# Mutating a nanobody against an archaeal TFIIS-type domain protein

The starting design is a nanobody that rests its framework against the strands of an archaeal TFIIS-type domain-containing protein, while its long CDR3 loop reaches across a hydrophobic patch.

Target: MMKKETVRKSMTYTIDLTKIDGDGAFPCPKCGTIISPDDESEETYQIVETKVKDDELAELMLTCNKCGCTIKLTGFLSQPES

Starting nanobody: EVQLLESGGGEVQPGGSLRLSCAASGFTISNYLMSWYRQAPGKQREWVSTITVRGNTNYAESVKGRFTISRDNAKNTLYLQMSSLRAEDTAVYYCAAFWFPGGYFGIRSGYSSPYWGQGTLVTVKP

Structure prediction before any mutation:
């Protein structure tokens, strides 16, 4: 019976959208390429997963298309719609 | 009136296939990011797949290569084609629609709550 491998904790970078000034663009925390979530072209990033809590968007997982790192966007639950 | 209505669930043998549908009314899905989720009894709802406005897709690792998300904008309907089904795929499957108007994926522009369907049950016999 195969033993469960020890899984090393992968590094996911976290960007809190409530703390970004300006138009929402931010440098990729690993490679520095500018990611603008408002850019609907999706050329600099790939949306990986929509994470929900209590039926609301809680986190959005991205991959940087230049370096492939995983970026977790937060701040959705602390920004009431109205 | 906004509605998402899932259908296509049912009982299936392991290795079988099902196609789930999520028909939208009251809004146009082509402008929304659409996701599928599933919830097994006693478990947290888990993300399954996403299709973006541009049509880019992504999948949970547990379903990659077995499930395909797609949409038909003319019918205003989202699909999940499921194949090589396993007992662990047994769950209620939900679709959700996310609106991201400009600014911080919608934060600056007034992010609104997602629309949710009522779910369709998929049972894969052990």
């Amino acid at each position: 019976m195969m033993k469960k491998e020890t899984v090393r904790k992968s590094m996911t970078y976290t960007i809190d959208l409530t703390k970004i000034d300006g138009d929402g663009a931010f440098p990729c925390p690993k490679c520095g390429t500018i990611i603008s979530p408002d850019d609907e072209s999706e050329e600099t990033y790939q949306i990986v997963e929509t994470k929900v809590k209590d039926d609301e968007l809680a986190e959005l997982m991205l991959t940087c298309n230049k370096c492939g790192c995983t970026i977790k966007l937060t701040g959705f639950l602390s920004q009431p719609e109205s | 009136e906004v509605q998402l209505l899932e259908s296509g669930g049912g009982e299936v043998q392991p290795g079988g296939s099902l196609r789930l549908s999520c028909a939208a009314s009251g809004f146009t899905i082509s402008n929304y990011l659409m996701s599928w989720y599933r919830q097994a009894p006693g478990k947290q709802r888990e993300w399954v797949s996403t299709i973006t406005v541009r049509g880019n897709t992504n999948y949970a690792e547990s379903v990659k290569g077995r499930f395909t998300i797609s949409r038909d904008n003319a019918k205003n309907t989202l699909y999940l084609q499921m194949s090589s089904l396993r007992a662990e795929d047994t769950a209620v499957y939900y679709c959700a629609a996310f609106w991201f108007p400009g600014g911080y994926f919608g934060i600056r522009s007034g992010y609104s709550s997602p629309y949710w369907g009522q779910g369709t049950l998929v049972t894969v016999k052990p």

Numbering runs sequentially along each chain, and residues are the binder's unless marked as the target's. Framework Tyr37 hydrogen-bonds to target Thr50, and Arg45 forms a salt bridge with target Asp55. CDR2 gathers around target Glu42, while Phe105 in CDR3 lies among target Pro37, Tyr45, Leu60, Leu73 and Phe76. All structures here are computed, and every statement about binding is a prediction from them, not a measurement.

## Arg54 to Pro, Phe98 to His

What happens with a proline in CDR2 and a histidine in CDR3? Predicted affinity decreases sharply. Pro54 loses arginine's hydrogen bond to the backbone of target Ser41, and the more polar His98 gives up target Val52 and Leu57. The whole pose shifts, and neither mutation can be blamed alone.

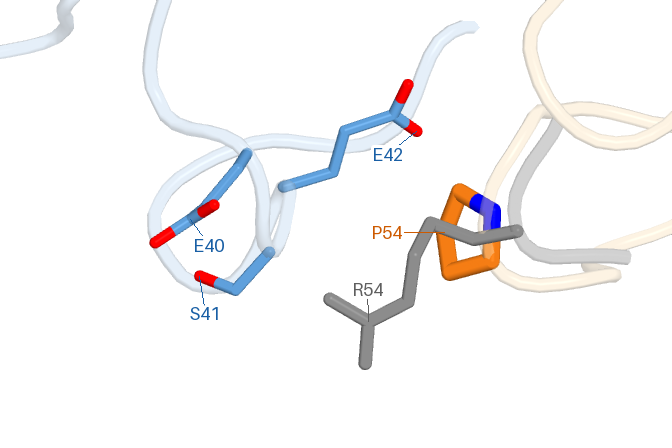
Arg54 to Pro, with the old side chain gray, the new one orange, and target Glu40, Ser41 and Glu42 blue. Throughout, dashed lines are the polar contacts of just the one model drawn; only those that persist from model to model count as bonds in the text.

## Phe105 to Trp, Gly106 to Ser

How does CDR3 fare with a larger ring and a serine beside it? This mutant is predicted to strengthen binding. Trp105 keeps most of phenylalanine's partners, reaches others including target Leu17, Phe26, Ile35 and Leu62, and hydrogen-bonds to the backbone of target Gly24. Its broad indole, with an NH donor, plausibly suits a greasy pocket edged by backbone. Ser106 meets target Pro37, where glycine had no lasting contact. Both mutations carry forward in the best design so far.

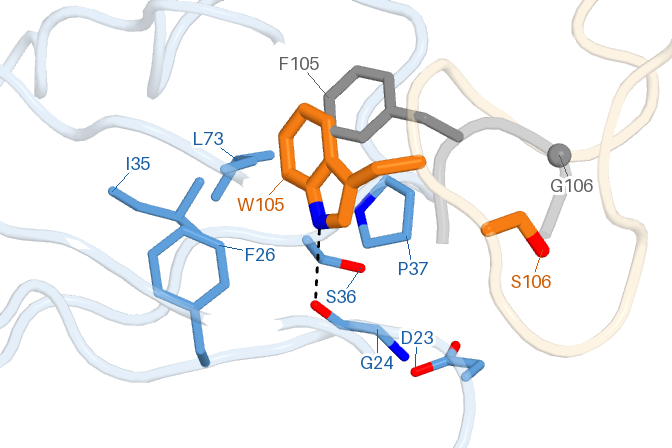
Phe105 to Trp and Gly106 to Ser, with target Gly24, Phe26, Ile35 and Pro37.

## Tyr104 to Phe

What does removing this CDR3 hydroxyl do? The modelled interaction gets weaker. The ring still lies against target Tyr45 and Ile47, but the hydrogen bond to target Glu42 is gone. In this arrangement of the loop, a new backbone bond to target Pro37 apparently does not compensate.

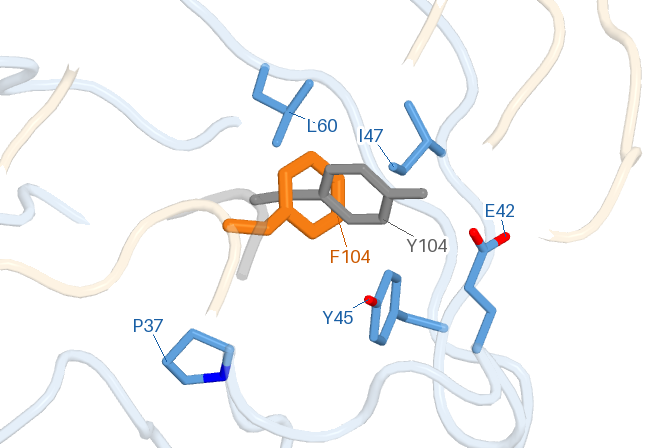
Tyr104 to Phe, with target Pro37, Glu42, Tyr45 and Ile47.

## Trp105 to Phe, Ser106 to Ala

What if both CDR3 side chains become purely hydrophobic? The predicted effect is negative. Ala106 touches target Pro37 just as serine does, but Phe105 loses target Phe76 and the hydrogen bond to target Gly24. Neighboring Ile107 also loses its backbone bond to target Asp23, suggesting a less firmly anchored loop.

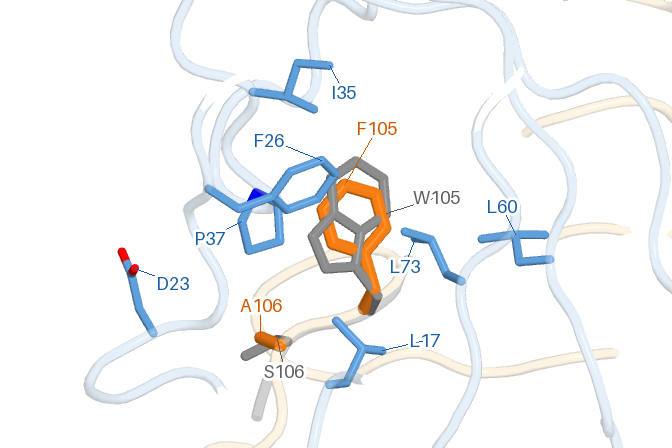
Trp105 to Phe and Ser106 to Ala, with target Leu17, Phe26, Pro37 and Leu73.

## Thr52 to Ser, Asn58 to Ser, Phe98 to Trp, Ser109 to Lys

How do smaller CDR2 residues combine with larger CDR3 ones? By the model, this mutant is much less likely to bind. Ser52 keeps the bond to target Glu42 but, lacking threonine's methyl, loses target Ile47. The hydrogen bond from position 58 moves along the target backbone from Ile47 to Val48. Trp98 finds no new partners, and Lys109 holds none. These modest changes do not clearly explain so large a drop.

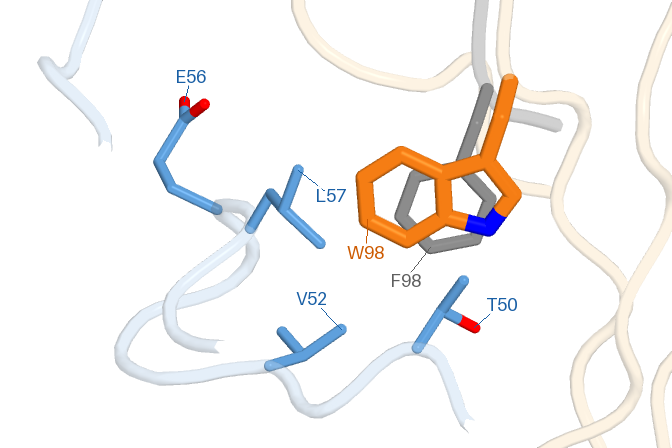
Phe98 to Trp, with target Thr50, Val52, Glu56 and Leu57.

## Ile107 to Leu, Ser112 to Asp

What follows from moving a branch point and adding an acid in CDR3? Predicted affinity decreases greatly. Ile107 normally lies against target Ile20, Asp23 and Gly24, while Ser112 has no regular partner. The mutant cannot be placed reliably, so its contacts are unknown, and repulsion between Asp112 and this acidic target is only a guess.

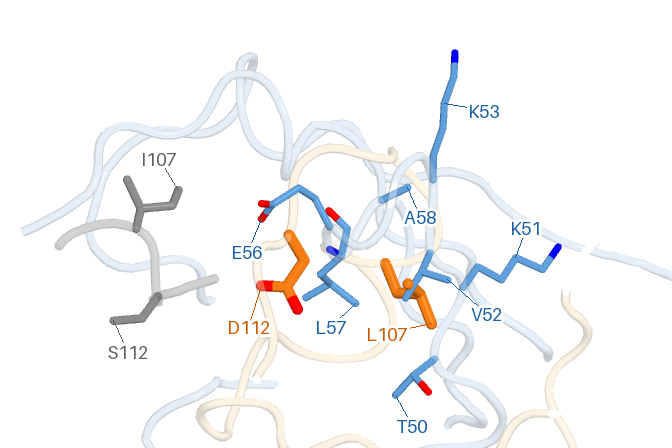
Ile107 to Leu and Ser112 to Asp, laid onto the earlier design's pose, with target Val52, Glu56 and Leu57.

## Arg54 to Gly, Gly102 to Pro, Tyr104 to Ser, Ser109 to Ile

What comes of shrinking two loop residues and enlarging two others? The combination is predicted to weaken binding. In CDR2, Gly54 gives up arginine's hold on target Glu40, Ser41 and Glu42. In CDR3, Ser104 loses tyrosine's contacts with target Glu42, Tyr45 and Ile47, while Pro102 and Ile109 offer almost none. The pose shifts, perhaps because both loops release the same patch.

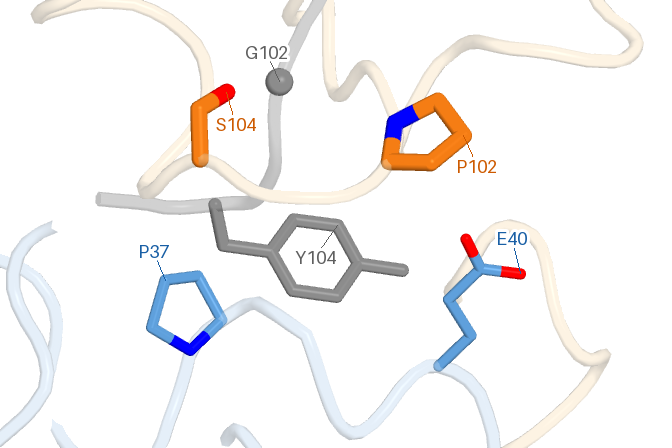
Tyr104 to Ser and Gly102 to Pro, with the old binder laid onto the new pose beside target Pro37 and Glu40.

## Tyr104 to Phe, Trp105 to Phe

How do adjacent phenylalanines behave in CDR3? The modelled interaction gets weaker. Both rings still find hydrophobic partners, but neither can donate a hydrogen bond, so the links to target Glu42 and Gly24 disappear. Position 105 also loses target Phe26 and Ile35.

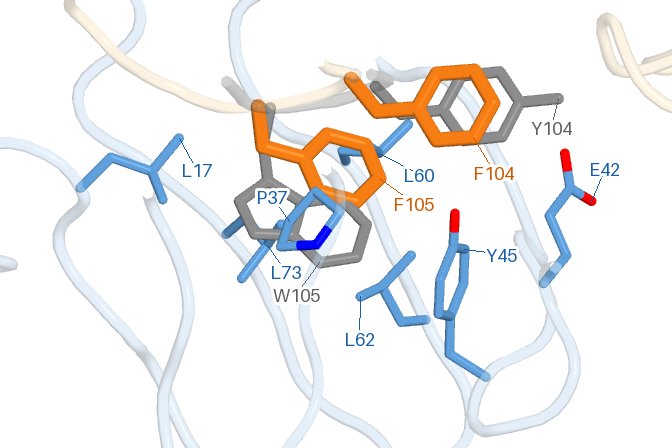
Trp105 to Phe and Tyr104 to Phe, with target Pro37, Glu42, Tyr45 and Leu73.

## Trp105 to Leu

What about an aliphatic side chain at this CDR3 position? Predicted affinity decreases. Leu105 reaches only target Pro37 and Leu73, and the bond to target Gly24 is lost. Because this mutation comes alone, it suggests that the pocket rewards tryptophan's size or donor group beyond mere hydrophobicity.

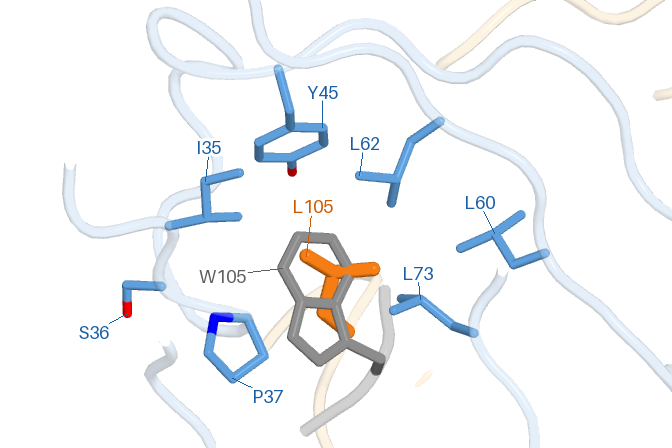
Trp105 to Leu, with target Ile35, Pro37, Tyr45 and Leu73.

## Tyr111 to Trp

What does a larger aromatic do farther along CDR3? The predicted effect is positive, and Trp111 joins the best design so far. Like tyrosine, it rests on target Phe76 and hydrogen-bonds to that residue's backbone, yet it loses target Leu57 and Gln79. The contacts do not explain the gain.

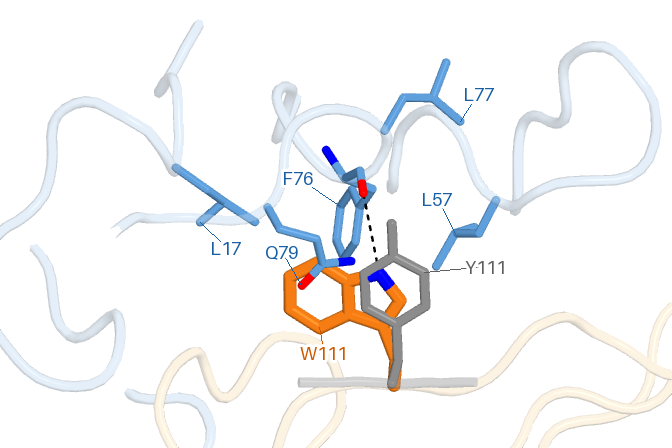
Tyr111 to Trp, with target Leu57, Phe76, Leu77 and Gln79.

## Gly102 to Pro, Ser106 to Asn

How does CDR3 respond to a rigid proline and a longer polar side chain? The mutant is less likely to bind, by the model. Pro102, like glycine, only grazes target Pro37 and Asp38. Asn106 loses serine's contact with target Pro37 and the hydrogen bond serine now makes to target Asp23. Ile107 lets go of that aspartate too, so either mutation may be reshaping the loop.

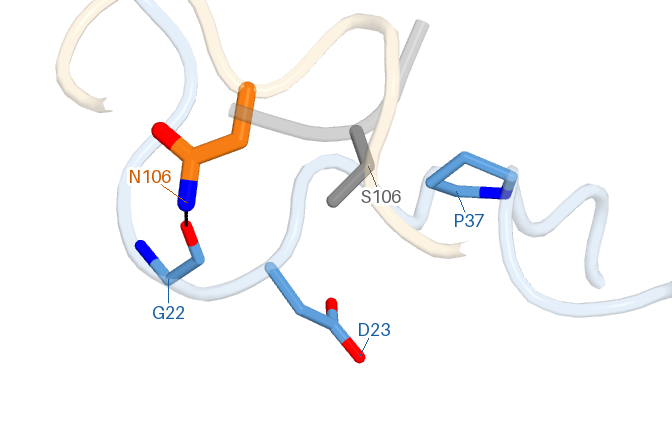
Ser106 to Asn, with target Gly22, Asp23 and Pro37.

## Tyr104 to Phe, Ser112 to Val

What if two hydroxyl-bearing CDR3 residues turn nonpolar? The modelled interaction gets far weaker. Phe104 merely brushes target Pro37, leaving tyrosine's site on target Glu42, Tyr45 and Ile47. Val112, like serine, finds no stable partner here, so nothing appears to replace those contacts.

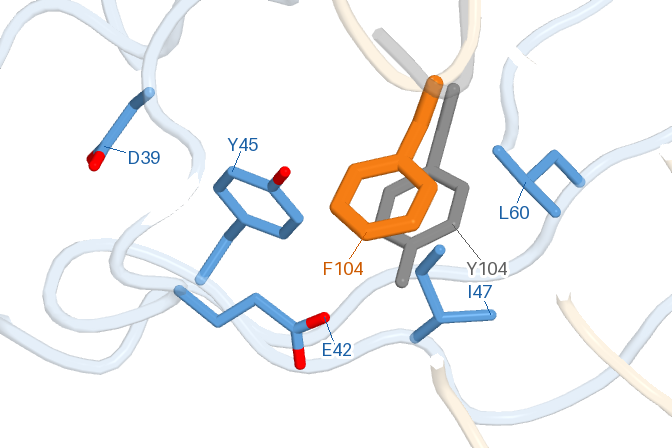
Tyr104 to Phe, with target Glu42, Tyr45, Ile47 and Leu60.

## Tyr104 to Leu, Ser113 to Lys

What do a leucine and a positive charge bring to CDR3? They are predicted to weaken binding greatly. Leu104 cannot bond to target Glu42 and only skims target Pro37 and Ile47. Lys113 trades serine's hydrogen bond to target Glu56 for simple contact, a reminder that neighboring opposite charges need not form a salt bridge.

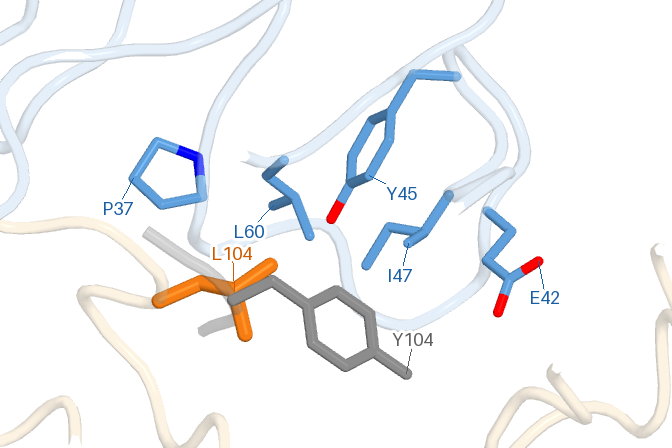
Tyr104 to Leu, with target Pro37, Glu42, Tyr45 and Ile47.

## Gly102 to His, Trp105 to Asn, Ser106 to Arg, Ser109 to Tyr

What happens when bulk is redistributed along CDR3? The predicted effect is strongly negative. Small, polar Asn105 retains only target Pro37 from tryptophan's pocket, and Arg106 loses target Asp23 and Pro37. His102 and Tyr109 make little or no contact, and the pose shifts. The emptied pocket is a plausible cause, though not isolated here.

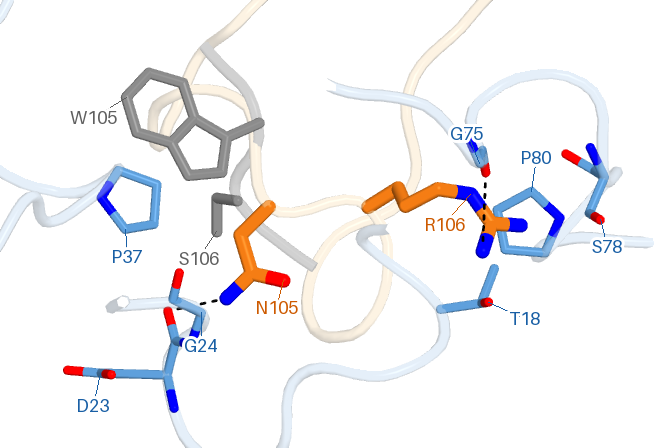
Trp105 to Asn and Ser106 to Arg, with target Asp23, Gly24 and Pro37.

## Leu33 to Ile, Trp111 to Leu

How do hydrophobic swaps in CDR1 and CDR3 play out? Predicted affinity decreases steeply. Ile33 keeps target Ile47 but loses target Thr50. Leu111 still touches target Phe76, but its side chain has no donor for that residue's backbone. Both shape and hydrogen bonding may contribute.

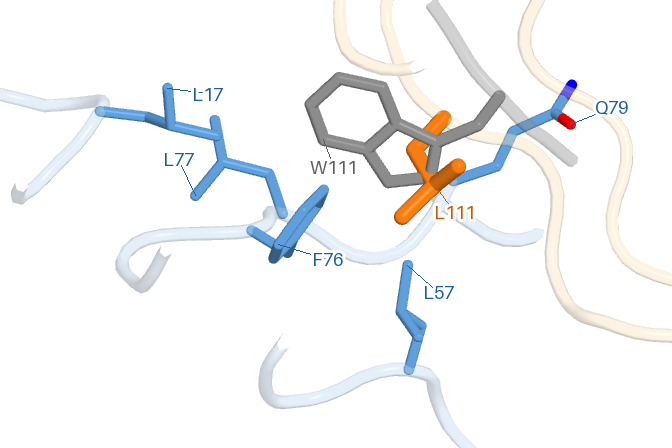
Trp111 to Leu, with target Leu57, Phe76 and Leu77.

## Asn58 to Leu

What if a CDR2 amide becomes a similarly sized hydrocarbon? The model makes this mutant far less likely to bind. Asn58 touches target Val48 and hydrogen-bonds to the backbone of target Ile47, a bond leucine's side chain cannot make. The strand may need a polar partner, although the mutant yields no dependable structure to check.

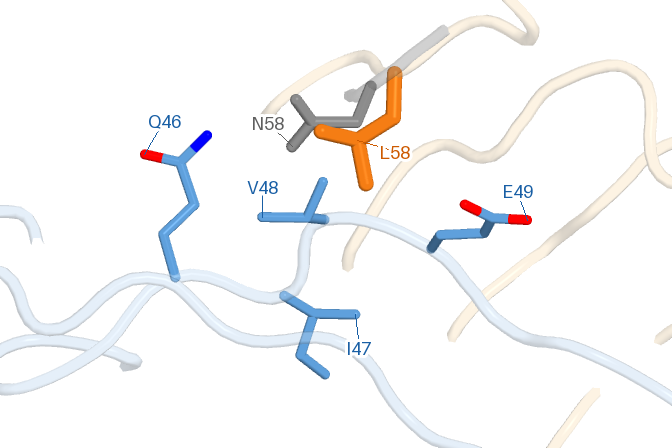
Asn58 to Leu, with target Gln46, Ile47, Val48 and Glu49.

## Gly102 to Lys, Tyr104 to Phe, Trp111 to Arg, Ser112 to Val

What results from two basic and two nonpolar replacements in CDR3? Predicted affinity increases, and all four enter the best design so far. Arg111 leaves tryptophan's place on target Phe76, forming salt bridges with target Glu56 and Glu81 and hydrogen bonds to the target backbone at Leu77, Gln79 and Pro80. Lys102 lies against target Asp38 and Glu40, where glycine made scant contact. Positive charge plausibly suits these acidic loops.

Phe104 moves from tyrosine's site to target Pro37, Leu60 and Phe76. Previously idle position 112 now touches target Leu57 and Phe76 and pairs backbones with the leucine. Phe104 and Val112 by themselves were predicted to weaken binding greatly, so their value seems to depend on Lys102, Arg111 or both.

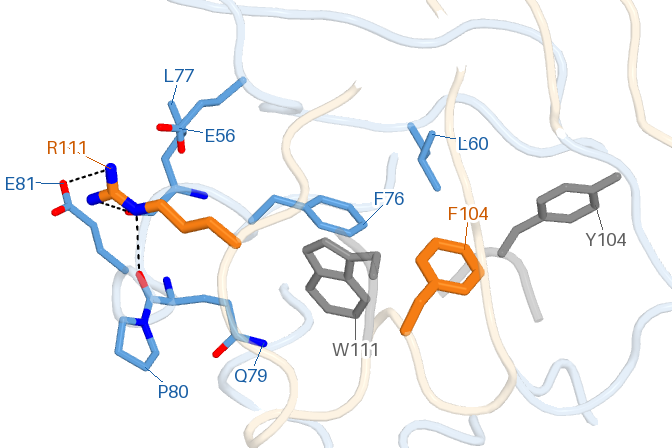
Trp111 to Arg and Tyr104 to Phe, with the old binder laid onto the new pose beside target Glu56, Leu60, Phe76 and Glu81.

## Val53 to Arg, Lys102 to Arg, Ile107 to Pro, Arg111 to Tyr

What does rearranging the charges across CDR2 and CDR3 do, with a proline added? The modelled interaction gets much weaker. Arg102 gains a salt bridge to target Asp38, but neutral Tyr111 loses those to target Glu56 and Glu81, though it hydrogen-bonds to the former. Backbone bonds also vanish between position 53 and target Glu42, and between position 107 and target Gln79. Together, these losses probably outweigh the gain.

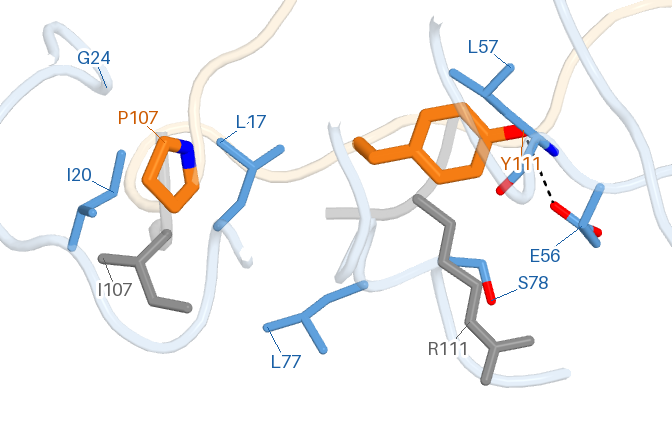
Arg111 to Tyr and Ile107 to Pro, with target Gly24, Glu56, Leu57 and Leu77.

## What this target wants from a binder

The best design overall carries Gly102 to Lys, Tyr104 to Phe, Phe105 to Trp, Gly106 to Ser, Tyr111 to Arg and Ser112 to Val. Its predicted affinity is far above that of the start, and its interface is modelled with confidence.

Final nanobody: EVQLLESGGGEVQPGGSLRLSCAASGFTISNYLMSWYRQAPGKQREWVSTITVRGNTNYAESVKGRFTISRDNAKNTLYLQMSSLRAEDTAVYYCAAFWFPKGFWSIRSGRVSPYWGQGTLVTVKP

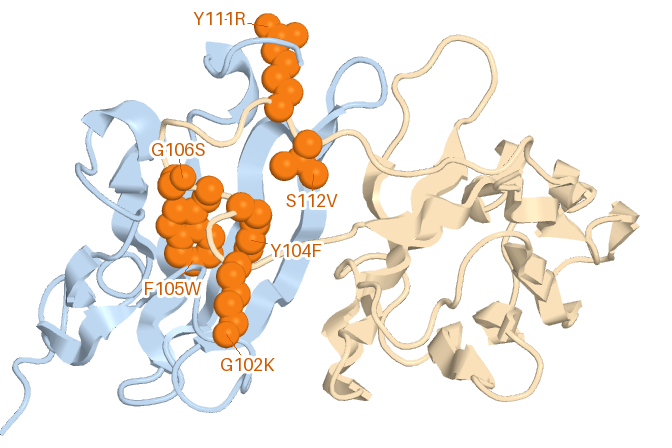
The final complex, with the target pale blue, the binder pale orange, and side chains that differ from the start as orange spheres.

The predictions favor tryptophan at binder position 105, filling the hydrophobic pocket and bonding to target Gly24, with a small serine beside it. They also favor Lys102 and Arg111 facing acidic loops while Phe104 and Val112 cover target Phe76, though these four are supported only as a set.

The rest of the modelled interface keeps its original side chains: polar Thr52 and Asn56 at target Glu42, Asn58 beside the strand, and hydrophobic Leu33, Phe98 and Phe100 over it. Framework Tyr37, Arg45, Trp47 and Trp116 make contacts too, but go untested.

The predictions argue against shrinking position 105 or putting leucine at 58. Every mutant that changes Arg54, Phe98 or Ile107 also fares worse in the model, although always alongside other mutations. Giving up Tyr104 is disfavored unless the surrounding loop changes with it and the new ring finds a hydrophobic site of its own.